A tryptophan stands out in the binding site of the target, the arsenic resistance operon repressor ArsR from the Terrabacteria group. It lies on a strand beside a methionine, and neighbouring helices add both hydrophobic and polar side chains to the surface.

Target sequence: MSIQTDVDISGTAAGLKALGDPVRLRLLQELAGRPGGESCVCDLLELFDLSQPTISHHLKVLRGAGLVVSERRGTWMYYRVVTDAVRQLSDALRAMAVVSGSVEECR

The starting design is a 75-residue helical minibinder: PKSYIEQILELLDENPEDKEAFLEAYDIGEKAYKEEGKEEGKDALRIIRMYLLIYGDPSFDKAYKRAEEFEELLQ

Structure prediction before any mutation:
Amino acid sequence: MSIQTDVDISGTAAGLKALGDPVRLRLLQELAGRPGGESCVCDLLELFDLSQPTISHHLKVLRGAGLVVSERRGTWMYYRVVTDAVRQLSDALRAMAVVSGSVEECR
Amino acid sequence: PKSYIEQILELLDENPEDKEAFLEAYDIGEKAYKEEGKEEGKDALRIIRMYLLIYGDPSFDKAYKRAEEFEELLQ
């Protein structure tokens, strides 16, 4: 009988909440699909028919959840996916997809 | 001497969430345009917008308005 490992409920909930928006999910998808999982921040603005303050808000939510990081290289700014954070969310969901074969009756 | 671009980078690196720092950065960018030319002005605008994308939010309305005005000036 396997003992199910504890899931970081608080961290998992925060990450899932950050991705529970079509724009933020698309932003993460676009970053992950690029070489190195990163993009110049200027290129991200061109993906959506949304104002810069709106896109900035979405990126700030993703960064606050630890799913992306920003960094400066010379005079250019980049966002990059934090692949370990995404993997941790995937692992947490996979753990919940494991169902044991036995059920005891309620008392 | 520090270039206008370096001055903008230092200002915003030290004050990335300070709305007034962004307004000062545009003032430096306009000096860059006036004294160094259109390409230096475009670089300044690009840099300030990148910081604004990372650190900004809707409360930075004056900074976003200045970006539009500067872009028009550069055209």
């Amino acid at each position: 009988m396997s003992i199910q490992t504890d899931v970081d409920i608080s961290g998992t909930a925060a990450g899932l909440k950050a991705l529970g928006d079509p724009v933020r999910l698309r932003l993460l998808q676009e970053l992950a699909g690029r070489p190195g999982g990163e993009s110049c921040v200027c290129d991200l603005l061109e993906l959506f028919d949304l104002s810069q303050p709106t896109i900035s808000h979405h990126l700030k939510v993703l960064r606050g959840a630890g799913l992306v990081v920003s960094e400066r290289r010379g005079t250019w700014m980049y966002y990059r996916v934090v692949t370990d954070a995404v993997r941790q969310l995937s692992d947490a969901l996979r753990a919940m997809a494991v169902v044991s074969g036995s059920v005891e009756e309620c008392r | 001497p520090k270039s206008y671009i370096e001055q903008i980078l230092e200002l915003l690196d030290e004050n990335p969430e300070d709305k007034e720092a962004f307004l000062e950065a545009y003032d430096i960018g306009e000096k860059a345009y006036k004294e160094e030319g259109k390409e230096e002005g475009k670089d300044a605008l690009r840099i300030i917008r990148m910081y604004l994308l990372i650190y900004g939010d809707p409360s930075f309305d004056k900074a976003y308005k200045r970006a539009e005005e500067f872009e028009e000036l550069l055209q």

All structures and binding outcomes here are computed predictions, untested by experiment. Each mutant is made from, and compared with, the best design so far, called the parent.

## Methionine 50 to alanine

The methionine 50 to alanine mutant will presumably bind far more weakly than the parent. Met50, on the binder's third helix, lies against target Val41, Cys42, Trp76 and Met77, spanning a helix and a strand. With alanine, no reliable bound arrangement emerges, probably because a methyl group cannot reach across this patch. Met50 stays.

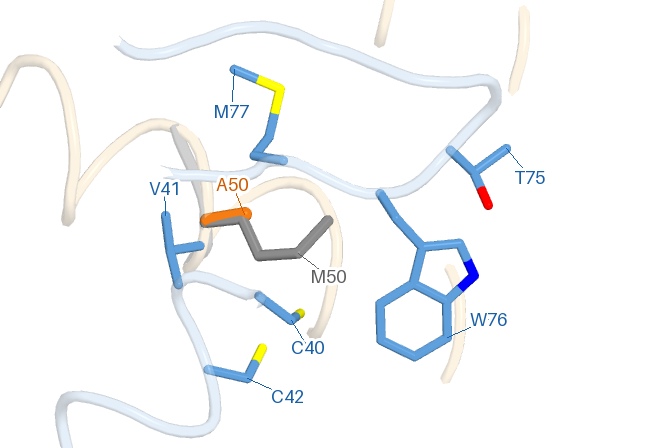
Methionine 50 to alanine, overlaid on the parent's pose, with the old side chain gray, the new one orange and target residues, including Val41, Cys42, Trp76 and Met77, blue. Each close-up shows one of several predicted models, with close polar atoms joined by dashes; some don't hold up in repeat predictions, and the text doesn't count them.

## Leucine 53 to methionine

Should the binder carry leucine 53 to methionine, its predicted affinity will hold roughly steady. Leu53, in the third helix, contacts target Val41, Ile55, Ser56 and Leu59. Methionine keeps Val41, Ile55 and the backbone hydrogen bond to Ser56, while its remaining packing shifts to Leu45 and Gln52. The gains and losses seem to cancel, and the parent keeps leucine.

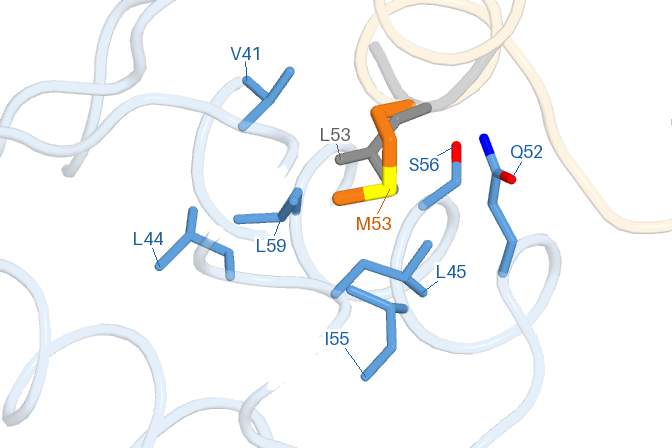
Leucine 53 to methionine among target Val41, Leu45, Gln52, Ile55, Ser56 and Leu59.

## Isoleucine 54 to tyrosine

In this model, isoleucine 54 to tyrosine appears to leave the binder much worse at binding the target. From the third helix, Ile54 nestles among target Val41, Ser70, Met77 and Tyr79, and its backbone forms a hydrogen bond with Arg63. The mutant cannot be placed with confidence, which suggests that a large, flat ring does not fit this space. The change is dropped.

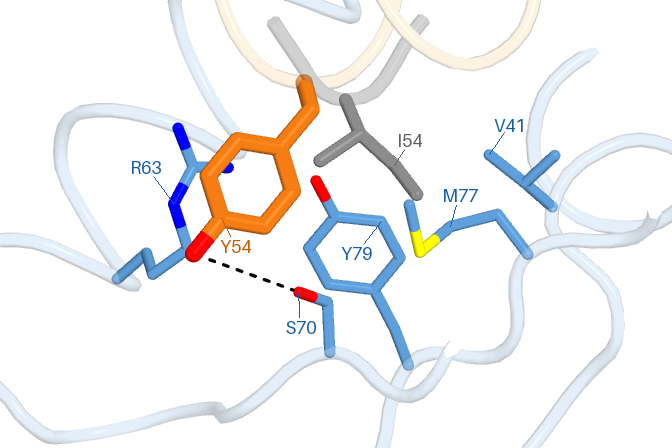
Isoleucine 54 to tyrosine with target Val41, Arg63, Ser70, Met77 and Tyr79.

## Methionine 50 to leucine

Against the target, methionine 50 to leucine is predicted to make for a far worse binder. The parent's contacts with target Val41, Cys42, Trp76 and Met77 give way to an uncertain complex. Leucine is hydrophobic like methionine but is shorter and branches at its gamma carbon, so reach and shape probably matter more here than hydrophobicity alone. Met50 is retained.

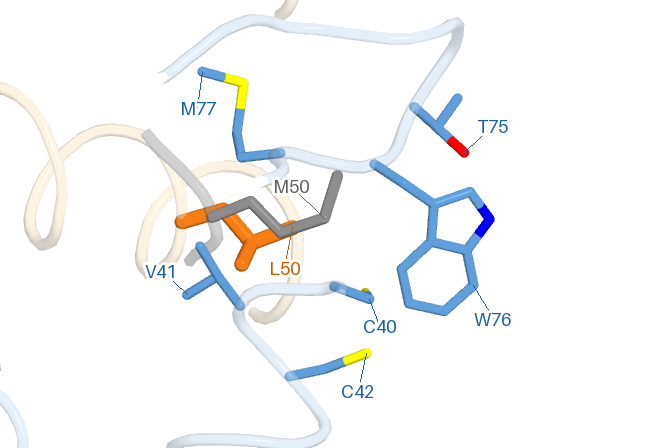
Methionine 50 to leucine beside target Val41, Cys42, Trp76 and Met77.

## Methionine 50 to threonine

The methionine 50 to threonine mutant is expected to show much weaker binding than the parent. It finds no well-defined position on the target. Threonine presumably falls short of the target surface that methionine covers between Val41 and Trp76, and its beta branch is also a poor match for a helix. The parent is unchanged.

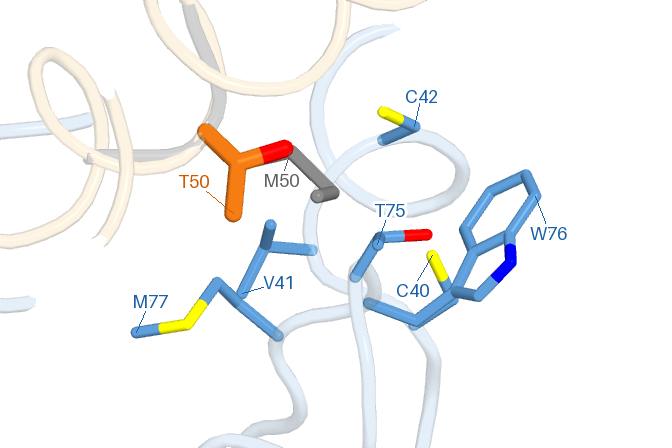
Methionine 50 to threonine, superimposed on the parent's pose, near target Val41, Cys42, Trp76 and Met77.

## Tyrosine 55 to aspartate

Should the binder carry tyrosine 55 to aspartate, its computed affinity will fall sharply. Tyr55 ends the third helix and hydrogen-bonds to target Lys60 through its backbone. Aspartate could in principle keep that bond and attract the lysine, yet the mutant has no dependable binding mode. The contacts do not explain the loss, though the ring may help shape the binder itself. Tyr55 stays.

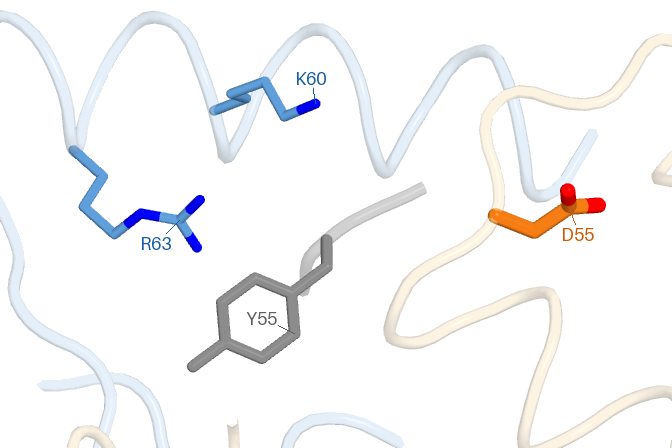
Tyrosine 55 to aspartate, overlaid on the parent's pose, with target Lys60 and Arg63.

## Arginine 49 to methionine

As modelled, arginine 49 to methionine leaves the binder far worse at binding the target. Arg49, in the third helix, makes a backbone hydrogen bond to target Gln52, whereas the mutant's placement is uncertain. That bond does not require an arginine side chain, so any cause is probably indirect, such as altered charge balance within the binder. Arg49 is kept.

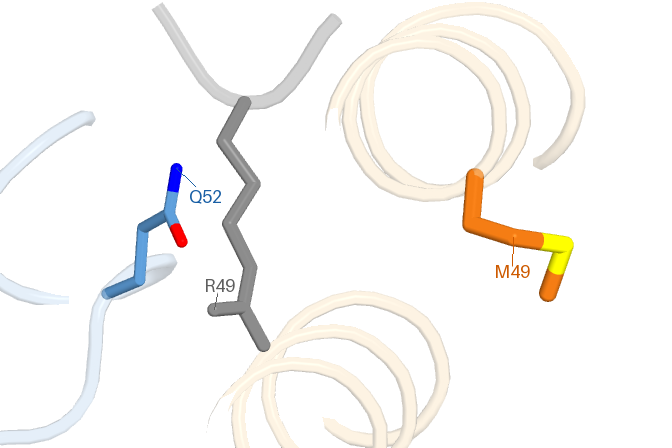
Arginine 49 to methionine, laid over the parent's pose, next to target Gln52.

## Isoleucine 5 to methionine

Isoleucine 5 to methionine makes for a worse binder in the prediction. Ile5, in the first helix, only grazes target Thr75, yet the mutant yields no convincing complex. So slight a contact hardly accounts for the result, and isoleucine may instead help the binder's helices sit together. The change is discarded.

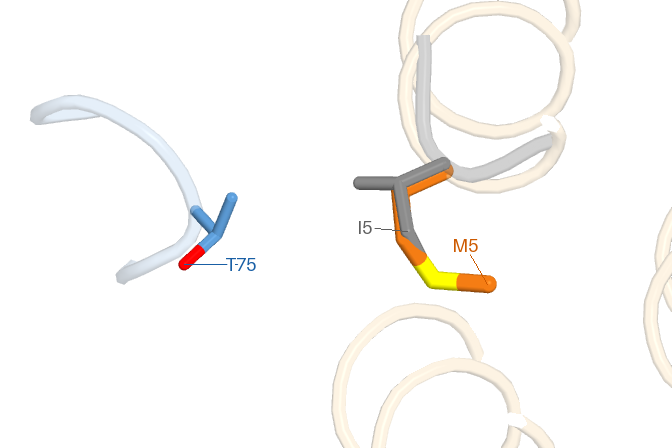
Isoleucine 5 to methionine near target Thr75.

## Leucine 53 to isoleucine

The leucine 53 to isoleucine mutant is predicted to bind more strongly than the parent. The residue keeps its contact with target Val41 and its backbone hydrogen bond to Ser56, but trades packing against Ile55, Ser56 and Leu59 for Cys42, Leu45 and Gln52. Binder Gly56 meanwhile loses its backbone hydrogen bond to target Ser56.

Methionine also reaches target Leu45 and Gln52, without benefit, so the gain may come from the added Cys42 contact or from the more rigid, beta-branched shape. Ile53 is carried forward in the new parent.

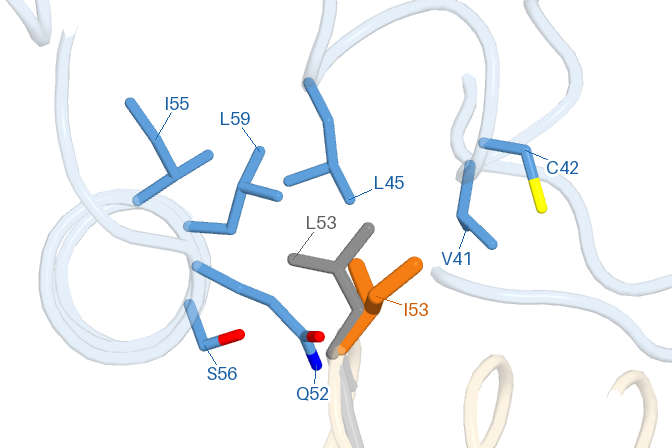
Leucine 53 to isoleucine among target Val41, Cys42, Leu45, Gln52, Ile55, Ser56 and Leu59.

## Isoleucine 54 to alanine

If the binder carries isoleucine 54 to alanine, its affinity is expected to drop steeply. Ile54 fills the space between target Val41, Ser70, Met77 and Tyr79, and with alanine the binder no longer docks reliably. Truncation probably leaves a hydrophobic gap, so a small side chain seems as unsuitable as the bulky tyrosine. Ile54 remains.

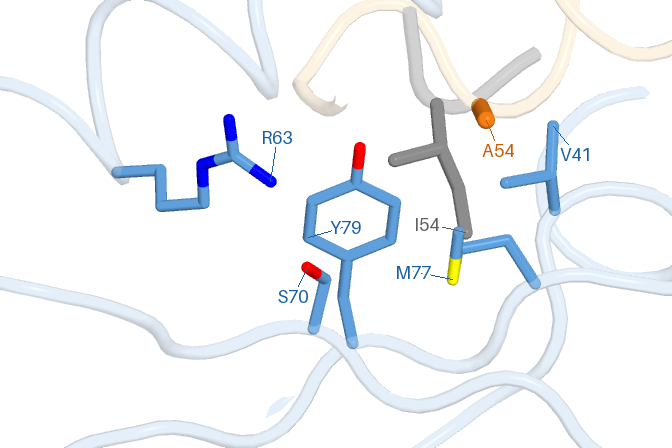
Isoleucine 54 to alanine facing target Val41, Ser70, Met77 and Tyr79.

## Aspartate 57 to methionine

In this model, aspartate 57 to methionine appears to make the binder much poorer at binding the target. Asp57, in the loop after the third helix, forms a salt bridge with target Lys60. Uncharged methionine cannot replace this pairing, and the mutant lacks a well-supported pose. The salt bridge plausibly anchors the loop, and Asp57 is retained.

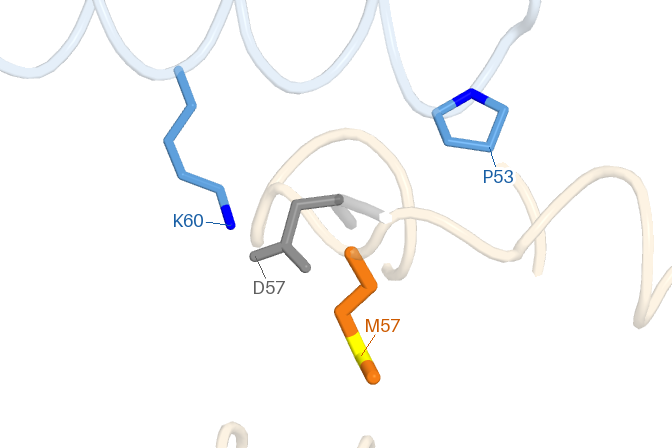
Aspartate 57 to methionine, superimposed on the parent's pose, with target Pro53 and Lys60.

## Isoleucine 54 to methionine

Against the target, isoleucine 54 to methionine makes for a far worse predicted binder. No trustworthy interface replaces the packing against target Val41, Ser70, Met77 and Tyr79. Because methionine is hydrophobic and similar in volume, this result, alongside those for alanine and tyrosine, suggests a need for isoleucine's compact, branched shape. The parent stands.

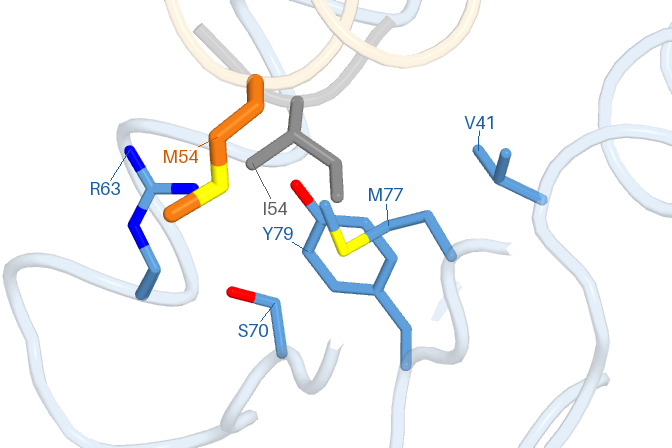
Isoleucine 54 to methionine beside target Val41, Ser70, Met77 and Tyr79.

## Glutamate 39 to proline

The glutamate 39 to proline mutant is expected to show stronger binding than the parent. Position 39 lies early in the binder's third helix, and neither residue makes a lasting contact with the target, so the interface offers no explanation. Proline is often accommodated in the first turn of a helix and may stiffen the backbone there. Pro39 joins Ile53 in the parent.

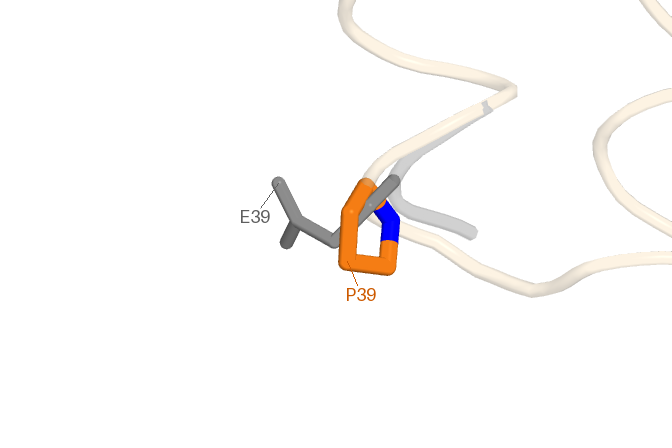
Glutamate 39 to proline, with no target residue close enough to draw.

## Glycine 56 to leucine

Should the binder carry glycine 56 to leucine, its modelled affinity will fall a long way. Binder Gly56, in the loop just past the third helix, only brushes target Ser56, His57 and Lys60. With leucine, the complex is poorly defined. The turn may need backbone angles that glycine adopts easily, or may lack room for a side chain. Gly56 stays.

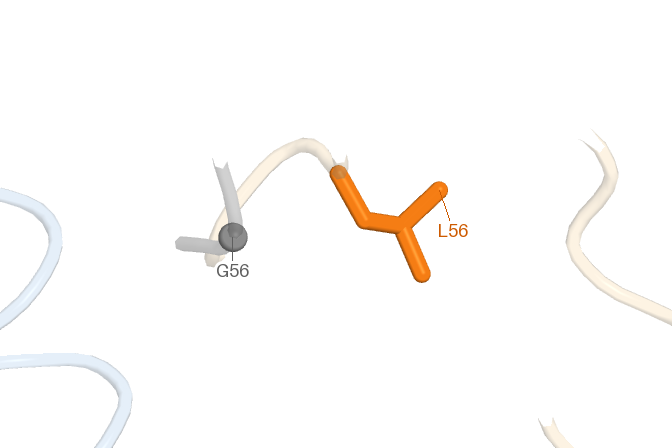
Glycine 56 to leucine, with no target residue near enough to be shown.

## Tyrosine 64 to leucine

As computed, tyrosine 64 to leucine leaves the binder far worse at binding the target. Tyr64 extends from the fourth helix to rest against target Gln52 and Pro53, while the mutant has no secure placement. Aromatic rings stack well on proline, and leucine probably cannot supply the same broad face. Tyr64 is kept.

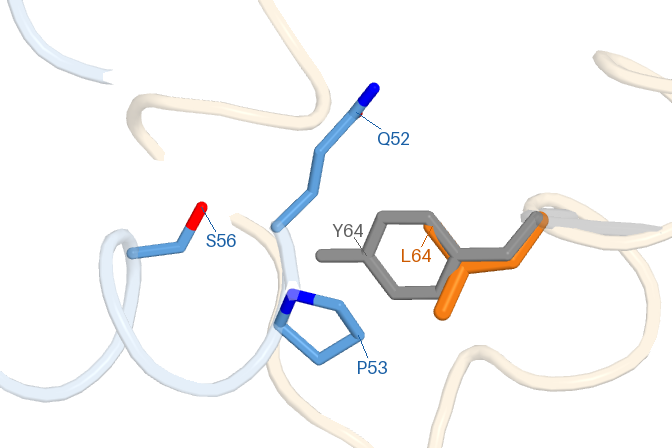
Tyrosine 64 to leucine, overlaid on the parent's pose, with target Gln52, Pro53 and Ser56.

## Methionine 50 to glutamine

Against the target, methionine 50 to glutamine is predicted to make for a better binder. Gln50 preserves the packing against target Val41, Cys42, Trp76 and Met77 and adds hydrogen bonds to the backbone of Thr75 and Met77. Binder Gly56 also gains a backbone hydrogen bond to target Lys60.

Unlike alanine, leucine and threonine, glutamine shares methionine's long, slender stem. It seems to occupy the same space while its amide pairs with available backbone groups on the target. Gln50 is carried forward.

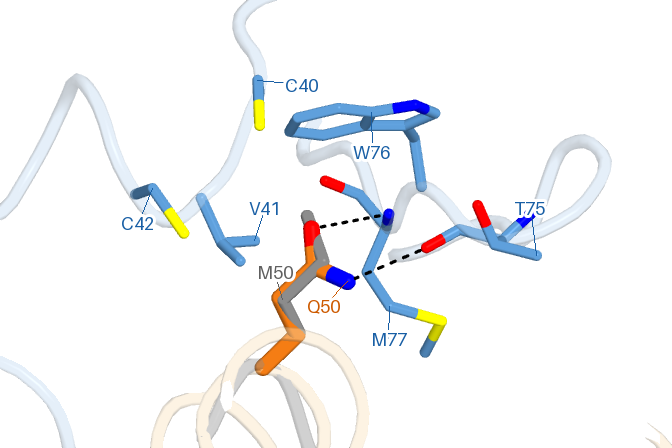
Methionine 50 to glutamine with target Val41, Cys42, Thr75, Trp76 and Met77.

## Alanine 21 to serine

The alanine 21 to serine mutant is expected to bind about on par with the parent. Neither side chain, on the binder's second helix, touches the target consistently. The backbone hydrogen bond between binder Gly56 and target Lys60 disappears without evident cost, suggesting that it contributes little. The parent keeps Ala21.

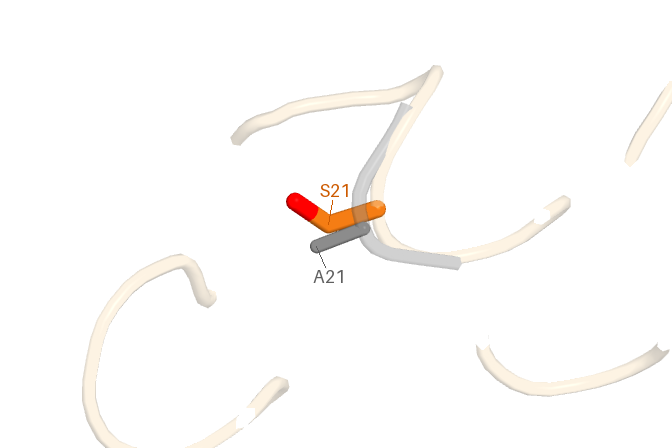
Alanine 21 to serine, with no target residue within drawing range.

## The resulting design and what the target favors

The best design combines leucine 53 to isoleucine, glutamate 39 to proline and methionine 50 to glutamine. It is predicted to bind far better than the starting design, and its interface is modelled with confidence.

Final sequence: PKSYIEQILELLDENPEDKEAFLEAYDIGEKAYKEEGKPEGKDALRIIRQYLIIYGDPSFDKAYKRAEEFEELLQ

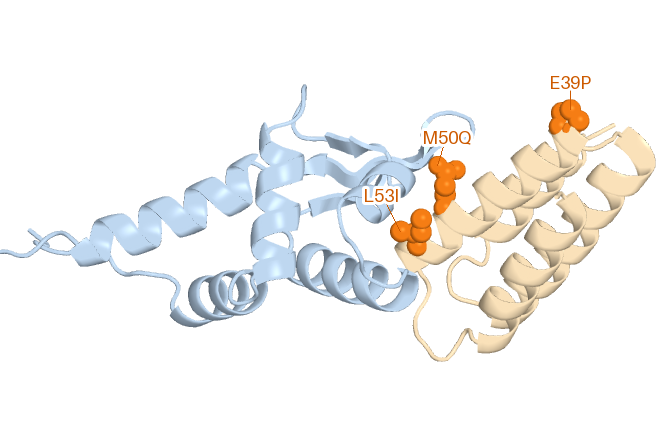
The whole final complex, with the target pale blue, the binder pale orange and the changed side chains Pro39, Gln50 and Ile53 as orange spheres.

The predictions favor a binder whose third helix gathers positions 50, 53 and 54 around target Val41. Position 50 calls for a long side chain with a slender stem, and does best with glutamine, whose amide bonds to the backbone of target Thr75 and Met77. Position 53 accepts leucine or methionine but prefers isoleucine. Position 54 favors isoleucine over the smaller, larger and more flexible alternatives tried.

Around this core, the predictions support an acidic residue at binder position 57 opposite target Lys60, and an aromatic ring at position 64 against target Gln52 and Pro53. On the other flank, binder Leu9, Asp13 and Tyr51 engage target Arg72, and binder Arg46 and Ile47 meet target Thr75, although no mutant tests these contacts. Away from the interface, proline is preferred to glutamate at binder position 39.

The changes to avoid, on these predictions, are short or early-branching side chains at position 50, reshaping position 54, and removing the charge at 57 or the ring at 64. Binder Ile5, Arg49, Tyr55 and Gly56 are also best kept: although they make little side-chain contact with the target, the one replacement tried at each lowers predicted binding.